The target was the DUF4826 domain-containing protein.

Target sequence: MEWDDSADFTWCEQQFIAIQSYVEAQQIPHGLICDWPEWYTAPYVGLWVVEDPQDPGYAGHWILAGDSTGTQPQPVPFDHLPAEDLTEPRDAMAAFAKRWAALAAKASKGEAWQGSPVLAGDAATQAKQLARQAQLLAMWANDEELWAED

Starting minibinder sequence: QEEREEFYKEMQKAFKKYNEAADNLEEKIEEAAKRGDDDDAEEEIAELIEELAEARAQLQKGMKELMSKYGRRFRFRSDDDDDDRFYFRVRKKR

Computed backbone of the complex, before any changes:
Amino acid sequence: MEWDDSADFTWCEQQFIAIQSYVEAQQIPHGLICDWPEWYTAPYVGLWVVEDPQDPGYAGHWILAGDSTGTQPQPVPFDHLPAEDLTEPRDAMAAFAKRWAALAAKASKGEAWQGSPVLAGDAATQAKQLARQAQLLAMWANDEELWAED
Amino acid sequence: QEEREEFYKEMQKAFKKYNEAADNLEEKIEEAAKRGDDDDAEEEIAELIEELAEARAQLQKGMKELMSKYGRRFRFRSDDDDDDRFYFRVRKKR
Repeated sequence: MEWDDSADFTWCEQQFIAIQSYVEAQQIPHGLICDWPEWYTAPYVGLWVVEDPQDPGYAGHWILAGDSTGTQPQPVPFDHLPAEDLTEPRDAMAAFAKRWAALAAKASKGEAWQGSPVLAGDAATQAKQLARQAQLLAMWANDEELWAED
Repeated sequence: QEEREEFYKEMQKAFKKYNEAADNLEEKIEEAAKRGDDDDAEEEIAELIEELAEARAQLQKGMKELMSKYGRRFRFRSDDDDDDRFYFRVRKKR
């Protein structure tokens, strides 16, 4: 039995608002912001694109949009990457997993990162949590079933 | 609405269970690592890492079962879903 699409629309509308705030706060260069994700599972995570302001009609950045309310027991933080040649949402997910693993590894050696992703707690807690999240993203990126199109 | 709230509660339980297991296993790994070049410690750490991987696999399996039970799907944007919405091309992979 499939879920009612109206619930997905409500969640996506909430995420769109949160993404606009995120893009402004992070000062991400952008043209238009897509108002629907390229890939998602409500209410946990979605992969969105924003237009390259220097190349209309093409994506400039991928946005990983997770917990916008702060109420989830495993809150996926927001992050972003230049789109470049990440042409499919699965490619973007793998790139975020790799980025987070690298940031966590450096942080465990005392090289804290700045900006996104933003996590709560002290530096040691942030490094452990980001490493754990990176493993979850990698597991999702590697699970063929999640990326099978109908 | 009531079915949606039940799905969220069940998913929260699955993530909580995973996070508690991961916290416990990671703490045990840290304690074993303090023993240094002890062969028993290295074997214990390898077993704990395997248990962590199993905990992640159980979370993924549980998540998929709950999504199936409640009719949830991972979804792609497609031209058929909404012709009125903004859509930008992503550059082709080289």

All structures and binding effects described here were computed, and only experiments could confirm them.

The first step combined E30->V and R75->D in the binder and ranked worse than the starting design. In helix 1, E30 had formed a salt bridge with target K128, which valine could not replace. In the loop after helix 2, D75 kept arginine's backbone hydrogen bond to target Y40, but gave up salt bridges to target D5 and D8 and put a negative charge near D8. Either electrostatic change could have been responsible.

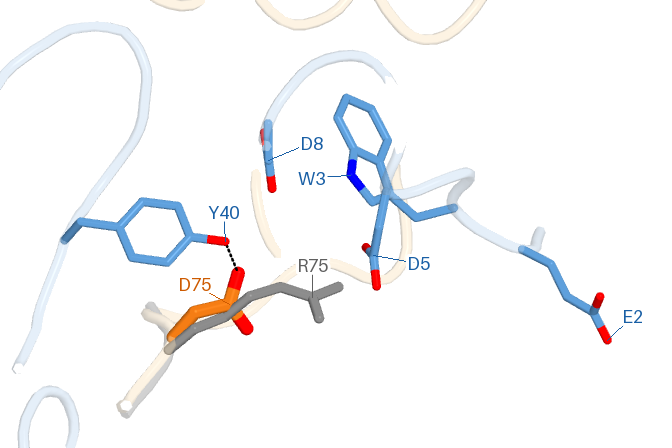
R75->D beside target D5, D8 and Y40, with the old side chain in gray, the new one in orange and target residues in blue. Throughout, dashed lines are the polar contacts of just the one model drawn; the text goes by what most predictions agree on, which may be fewer bonds.

Next, F7->L with R85->H was predicted to weaken binding greatly. Leucine lost the helix 1 phenylalanine's contact with target W3, while H85 in the loop settled against target D35 and W36. The binder also shifted, and its Q60 lost a hydrogen bond to target W140, so the cost may have extended beyond the mutated sites.

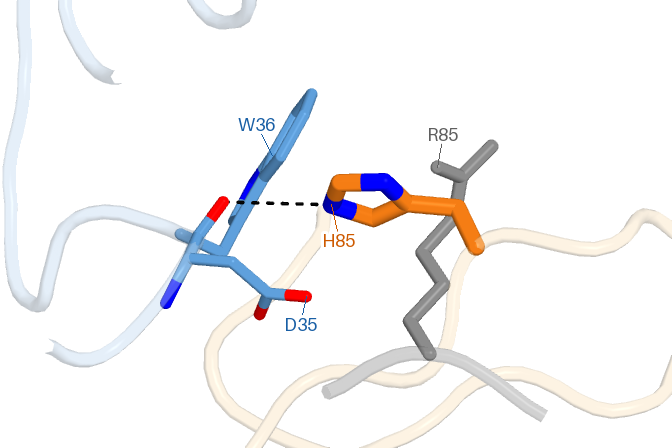
R85->H near target D35 and W36, with the old binder superimposed on the new pose.

Q60->W and F74->L together came out far behind in the prediction. On helix 2, tryptophan touched target M139, W140, D143 and L146, but lacked glutamine's hydrogen bond to W140. In the loop, F74 had rested against target W39, T41 and L146, of which leucine reached only L146. Added bulk at one site apparently did not compensate for losing a polar bond and an aromatic contact.

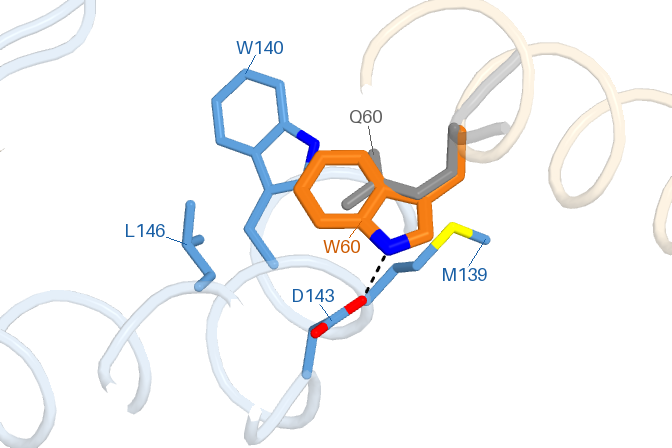
Q60->W among target M139, W140, D143 and L146.

The step pairing M63->L with R75->F ranked about the same as the running best and was not kept. Either side chain at position 63, on helix 2, only grazed target W140. F75 traded arginine's salt bridges and its bond to target Y40 for contact with target W39, while binder F15 gained contact with target W140. A positive charge at position 75 thus seemed dispensable, at least in this combination.

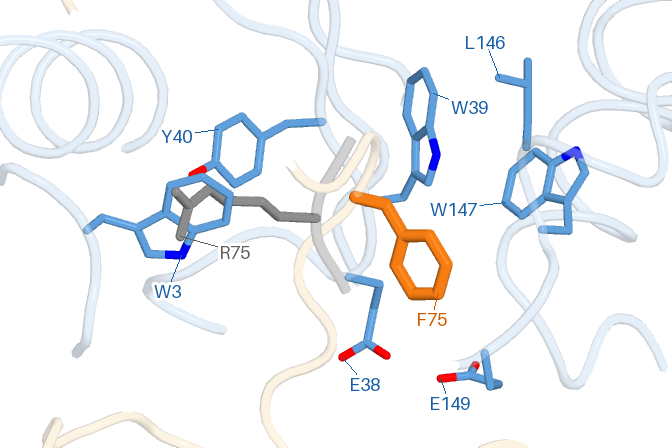
R75->F with target W3, E38, W39 and Y40.

With M11->V and G71->W, the design ranked far worse. M11 in helix 1 had lain against target Y44, and G71 at the start of the loop had scarcely reached target M1 and W3. The variant could not be placed reliably, leaving the cause uncertain. Valine is shorter than methionine and less suited to helices, and tryptophan may not have fitted where glycine allowed a turn.

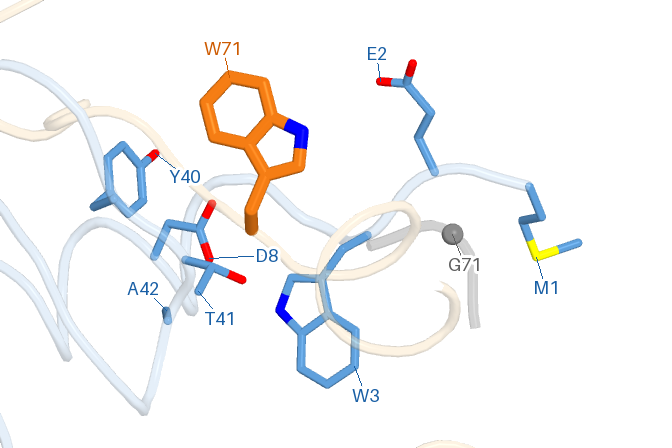
G71->W near target M1, W3 and T41, with the variant superimposed on the earlier pose.

The mutations F15->N and Y70->V were predicted to weaken binding sharply. Each removed a ring that had met an aromatic target residue: F15 in helix 1 against Y44, and Y70 in helix 2 against W3. No dependable arrangement of the complex emerged, so the loss of hydrophobic surface was a plausible explanation only.

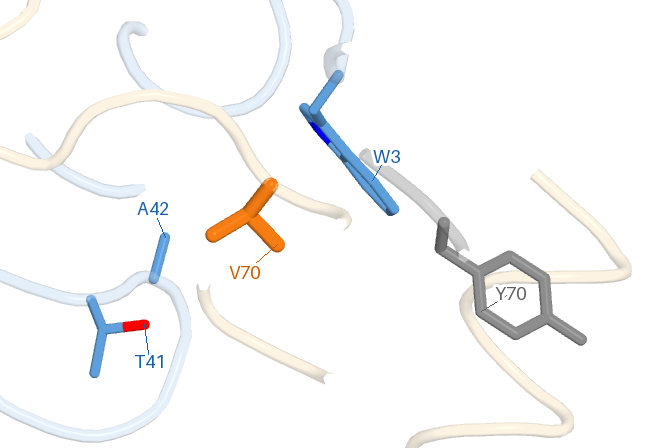
Y70->V near target W3, T41 and A42, with the variant overlaid on the earlier pose.

Two loop mutations, R75->Y and R89->V, left the design behind in the prediction. Tyrosine retained the backbone bond to target Y40 but not the salt bridges to D5 and D8. V89 gained backbone bonds to target G57 and A59 and touched Y58, where arginine had made no lasting contact. Since phenylalanine at position 75 had been tolerated without those salt bridges, the contacts did not readily explain the decline.

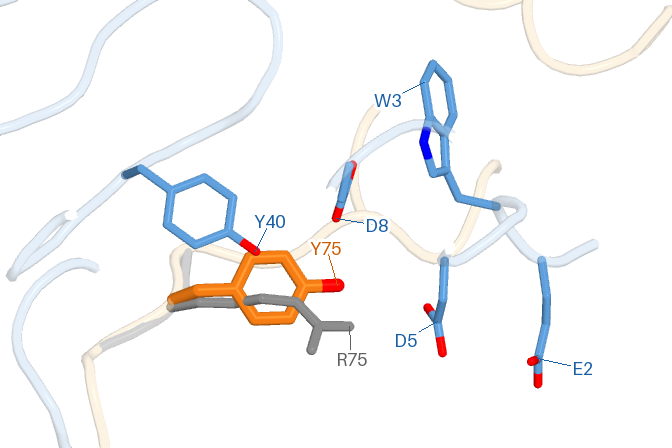
R75->Y beside target D5, D8 and Y40.

The neighbouring loop mutations R72->F and R73->H ranked worse. R72 had leaned on target W3 and paired with target D8, whereas phenylalanine found no stable partner. Position 73 stayed marginal to target Y40 and T41. The lost charge pair was the likeliest cause, since arginine suited this acidic stretch of the target.

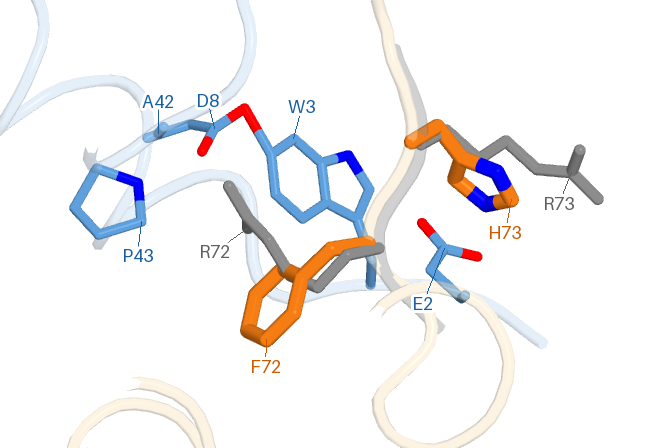
R72->F and R73->H near target W3, D8, A42 and P43.

In the following step, R4->E and N19->H, both in helix 1, were predicted to strengthen binding, and the variant became the running best. E4 still touched target A7, although it left W3 and approached the like-charged D5. H19 kept a hydrogen bond to target R132 and rested against Q74 instead of bonding to it. Elsewhere, binder Y8 gained a hydrogen bond to target D8, and binder F15 reached target W140. These adjustments may have outweighed the local repulsion, but neither mutation could be credited alone.

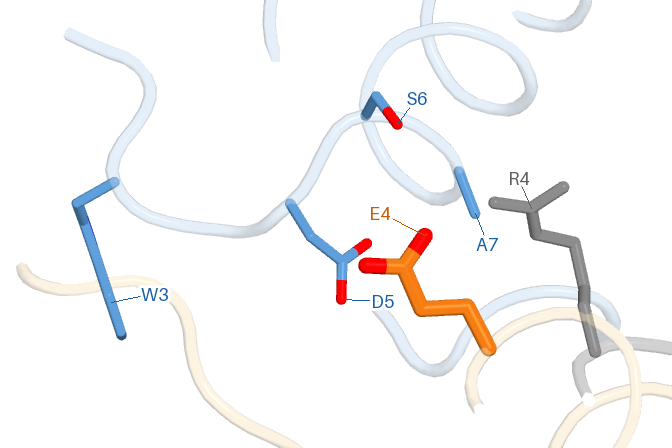
R4->E beside target W3, D5, S6 and A7.

On this new background, E4->M with Y8->V came out far behind in the prediction, and its placement on the target was uncertain. Methionine removed the negative charge near target D5. Valine, however, removed a helix 1 tyrosine that had touched target A7, A42 and P43 and hydrogen-bonded to D8 and the A7 backbone. A small aliphatic side chain probably could not serve both roles.

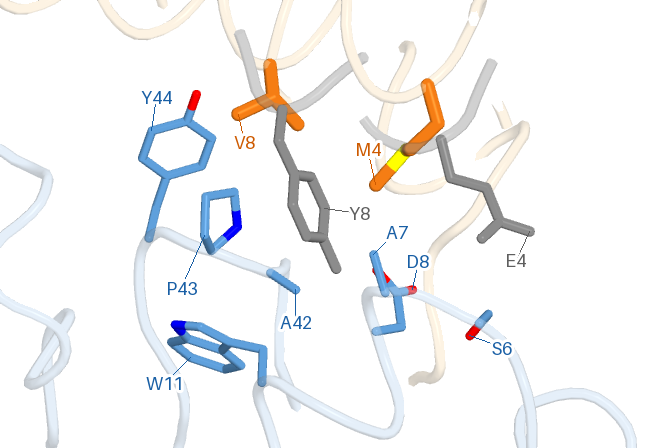
Y8->V and E4->M near target A7, D8, A42 and P43.

Replacing two charged helix residues, through E26->I and R56->L, ranked far worse. I26 lay against target K128 and R132 but could not reproduce glutamate's salt bridge to R132. L56 kept contact with target Q135 and M139 but lost L136. Binder E27 picked up a salt bridge to K128, yet this target helix appeared to prefer the original long, charged partners.

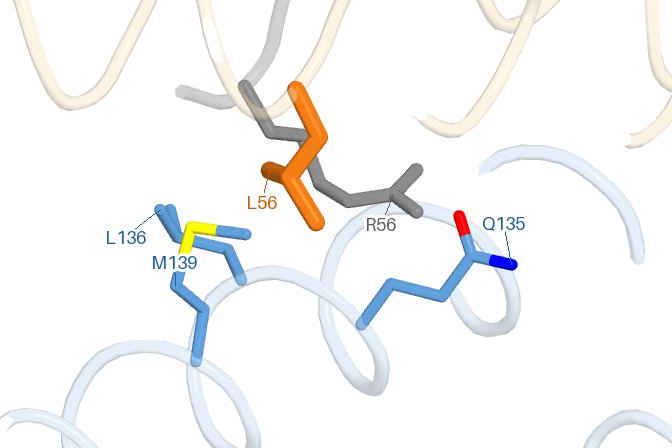
R56->L against target Q135, L136 and M139.

The conservative pair K64->R and F76->Y was predicted to weaken binding. On helix 2, R64 preserved the salt bridges to target D143 and E145. In the loop, Y76 touched target W39, P89, W147 and E149 and bonded to the W147 backbone, whereas F76 in the running best had only skimmed E38 and W39. These richer contacts did not account for the result.

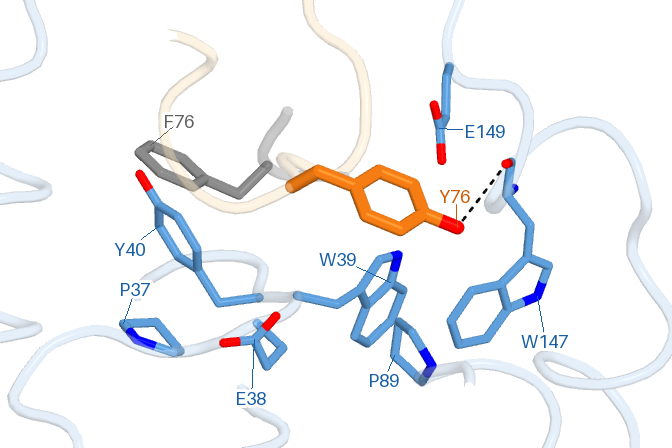
F76->Y among target W39, P89, W147 and E149.

R56->F together with V90->A ranked worse as well. Phenylalanine covered the same target residues as arginine, Q135, L136 and M139. In the loop, V90 had nestled among target C34, V49, E51 and A59, while alanine touched only T87. Binder Y18 and Q60 also lost interactions with target L136 and W140, respectively, so the cost may have been spread across the interface.

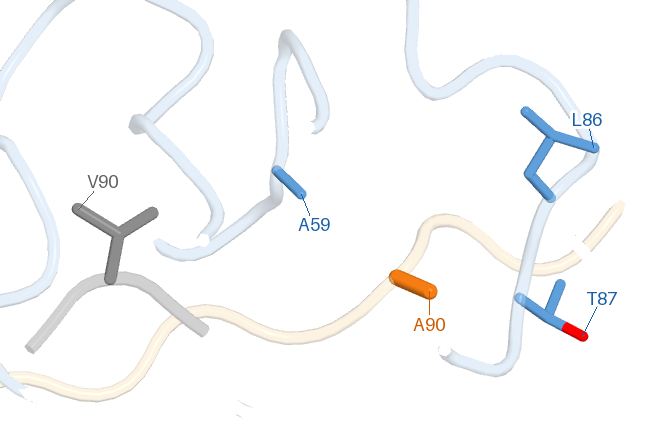
V90->A near target A59, L86 and T87, with the old binder superimposed on the new pose.

Predicted binding weakened markedly with A22->L and F74->L. Both leucines kept their predecessors' target partners, R132 for position 22 in helix 1 and W39, T41 and L146 for position 74. Binder Y18, however, lost contact with target R132 and L136, perhaps crowded by L22 one helical turn away. F74->L had now appeared in two large declines, suggesting that the ring mattered, although it was never tested alone.

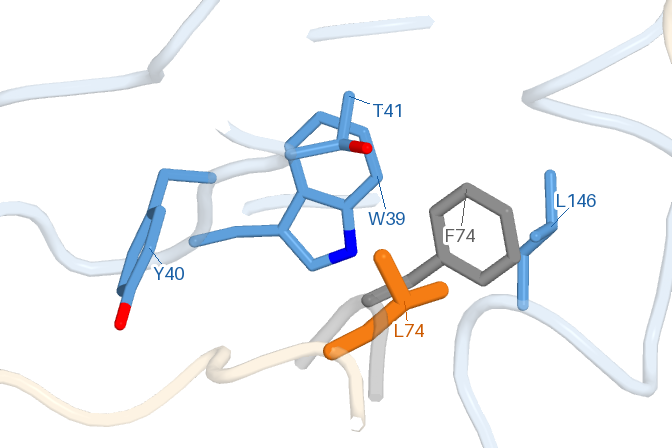
F74->L among target W39, Y40, T41 and L146.

The loop mutations F74->Y and R77->N came out roughly level in the prediction and were not carried forward. Tyrosine stayed against target W39 and L146, losing T41 but adding a backbone bond to Y40. R77 had held no persistent contact in the running best, and asparagine merely brushed target D150. The result was consistent with a preference for an aromatic side chain at position 74.

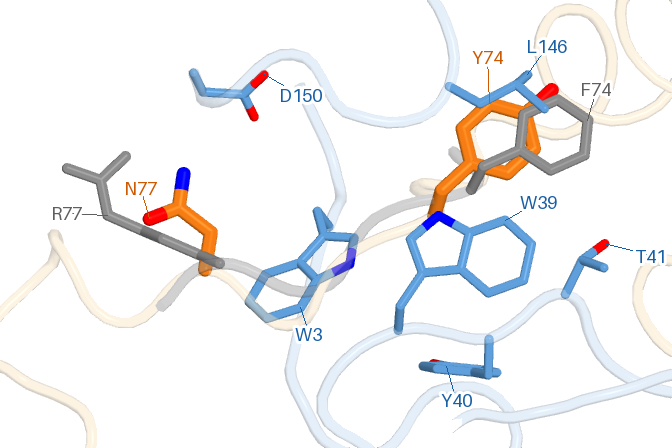
F74->Y and R77->N with target W39, Y40, L146 and D150.

F15->M combined with F86->L ranked better and became the running best. In helix 1, methionine kept contact with target Y44 and exchanged W140 for P73. L86 in the loop settled onto target L32, which phenylalanine had hardly reached. Binder M11, M63 and F88 also gained contacts with target P43, Y44 and V49, respectively. The more flexible side chains may have allowed a closer fit while preserving the hydrophobic character that asparagine had lacked at position 15.

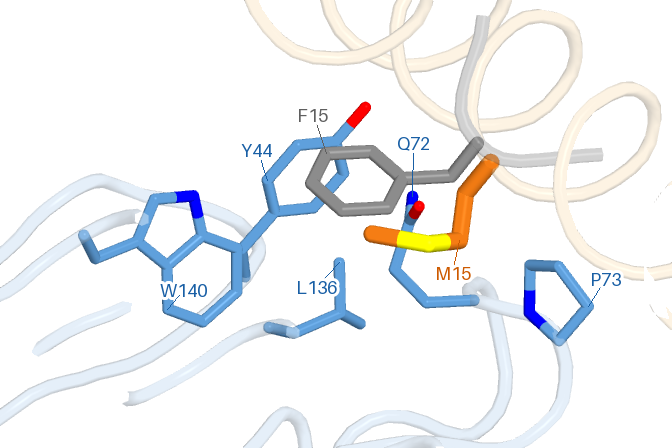
F15->M among target Y44, P73 and W140.

From that design, Y8->R and R56->A were predicted to weaken binding substantially. R8 touched only target P43, abandoning tyrosine's contacts with A7 and W11 and its hydrogen bonds to A7 and D8. A56 reached target Q135 but not M139. Binder M11 also lost its contact with target P43 and its backbone bond to Y44, suggesting that helix 1 had loosened.

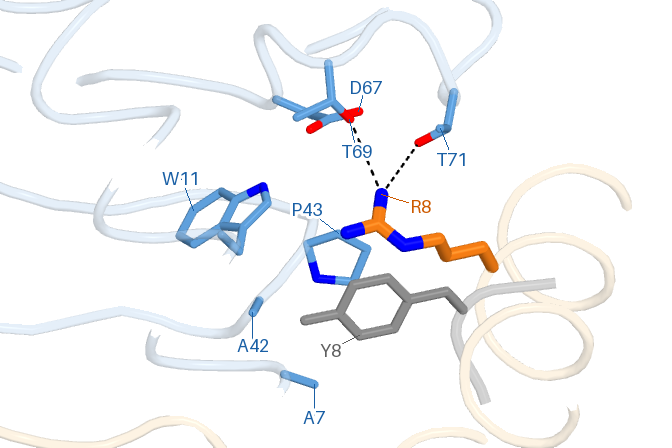
Y8->R near target A7, W11, A42 and P43.

The best design overall therefore carried R4->E, F15->M, N19->H and F86->L. It ranked far better than the starting design, and its interface was predicted with confidence.

Final sequence: QEEEEEFYKEMQKAMKKYHEAADNLEEKIEEAAKRGDDDDAEEEIAELIEELAEARAQLQKGMKELMSKYGRRFRFRSDDDDDDRLYFRVRKKR

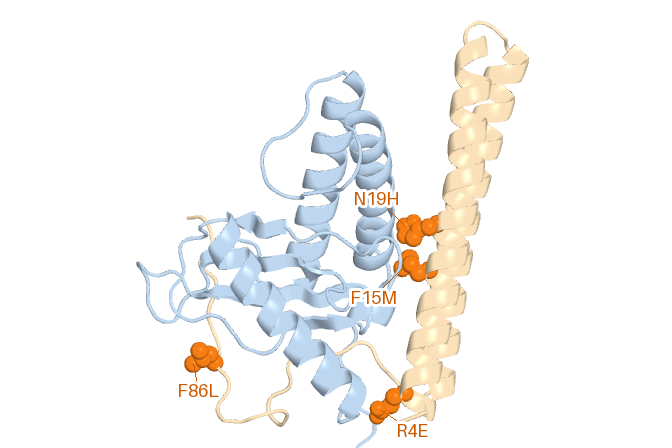
The final complex, with the target in pale blue, the binder in pale orange and the side chains that differ from the start as orange spheres.

Because mutations were always paired, preferences at single positions remained inferences. The predictions favored a hydrophobic face around target P43 and Y44, formed by binder M11, M15 and M63, alongside a tyrosine at position 8 that could both pack and hydrogen-bond. Along the target helix from K128 to W140, they favored acidic binder residues at 23, 26 and 30 facing R132 and K128, with Y18, H19 and a small residue at 22 nearby. On helix 2, they favored arginine at 56 over leucine, phenylalanine or alanine, glutamine at 60 for hydrogen bonds, and lysine at 64 opposite target D143 and E145. In the loop, they favored arginine at 72 near target D5 and D8, an aromatic ring at 74 against target W39 and L146, and leucine at 86 against target L32.

The changes to avoid were those accompanying the predicted losses: shrinking the hydrophobic residues at binder positions 7, 11, 70, 74 and 90, replacing Y8, putting asparagine at 15, adding bulk at 22, 60 or 71, and removing the charged partners of target K128 and R132. Additional contacts alone did not reliably make a design rank better.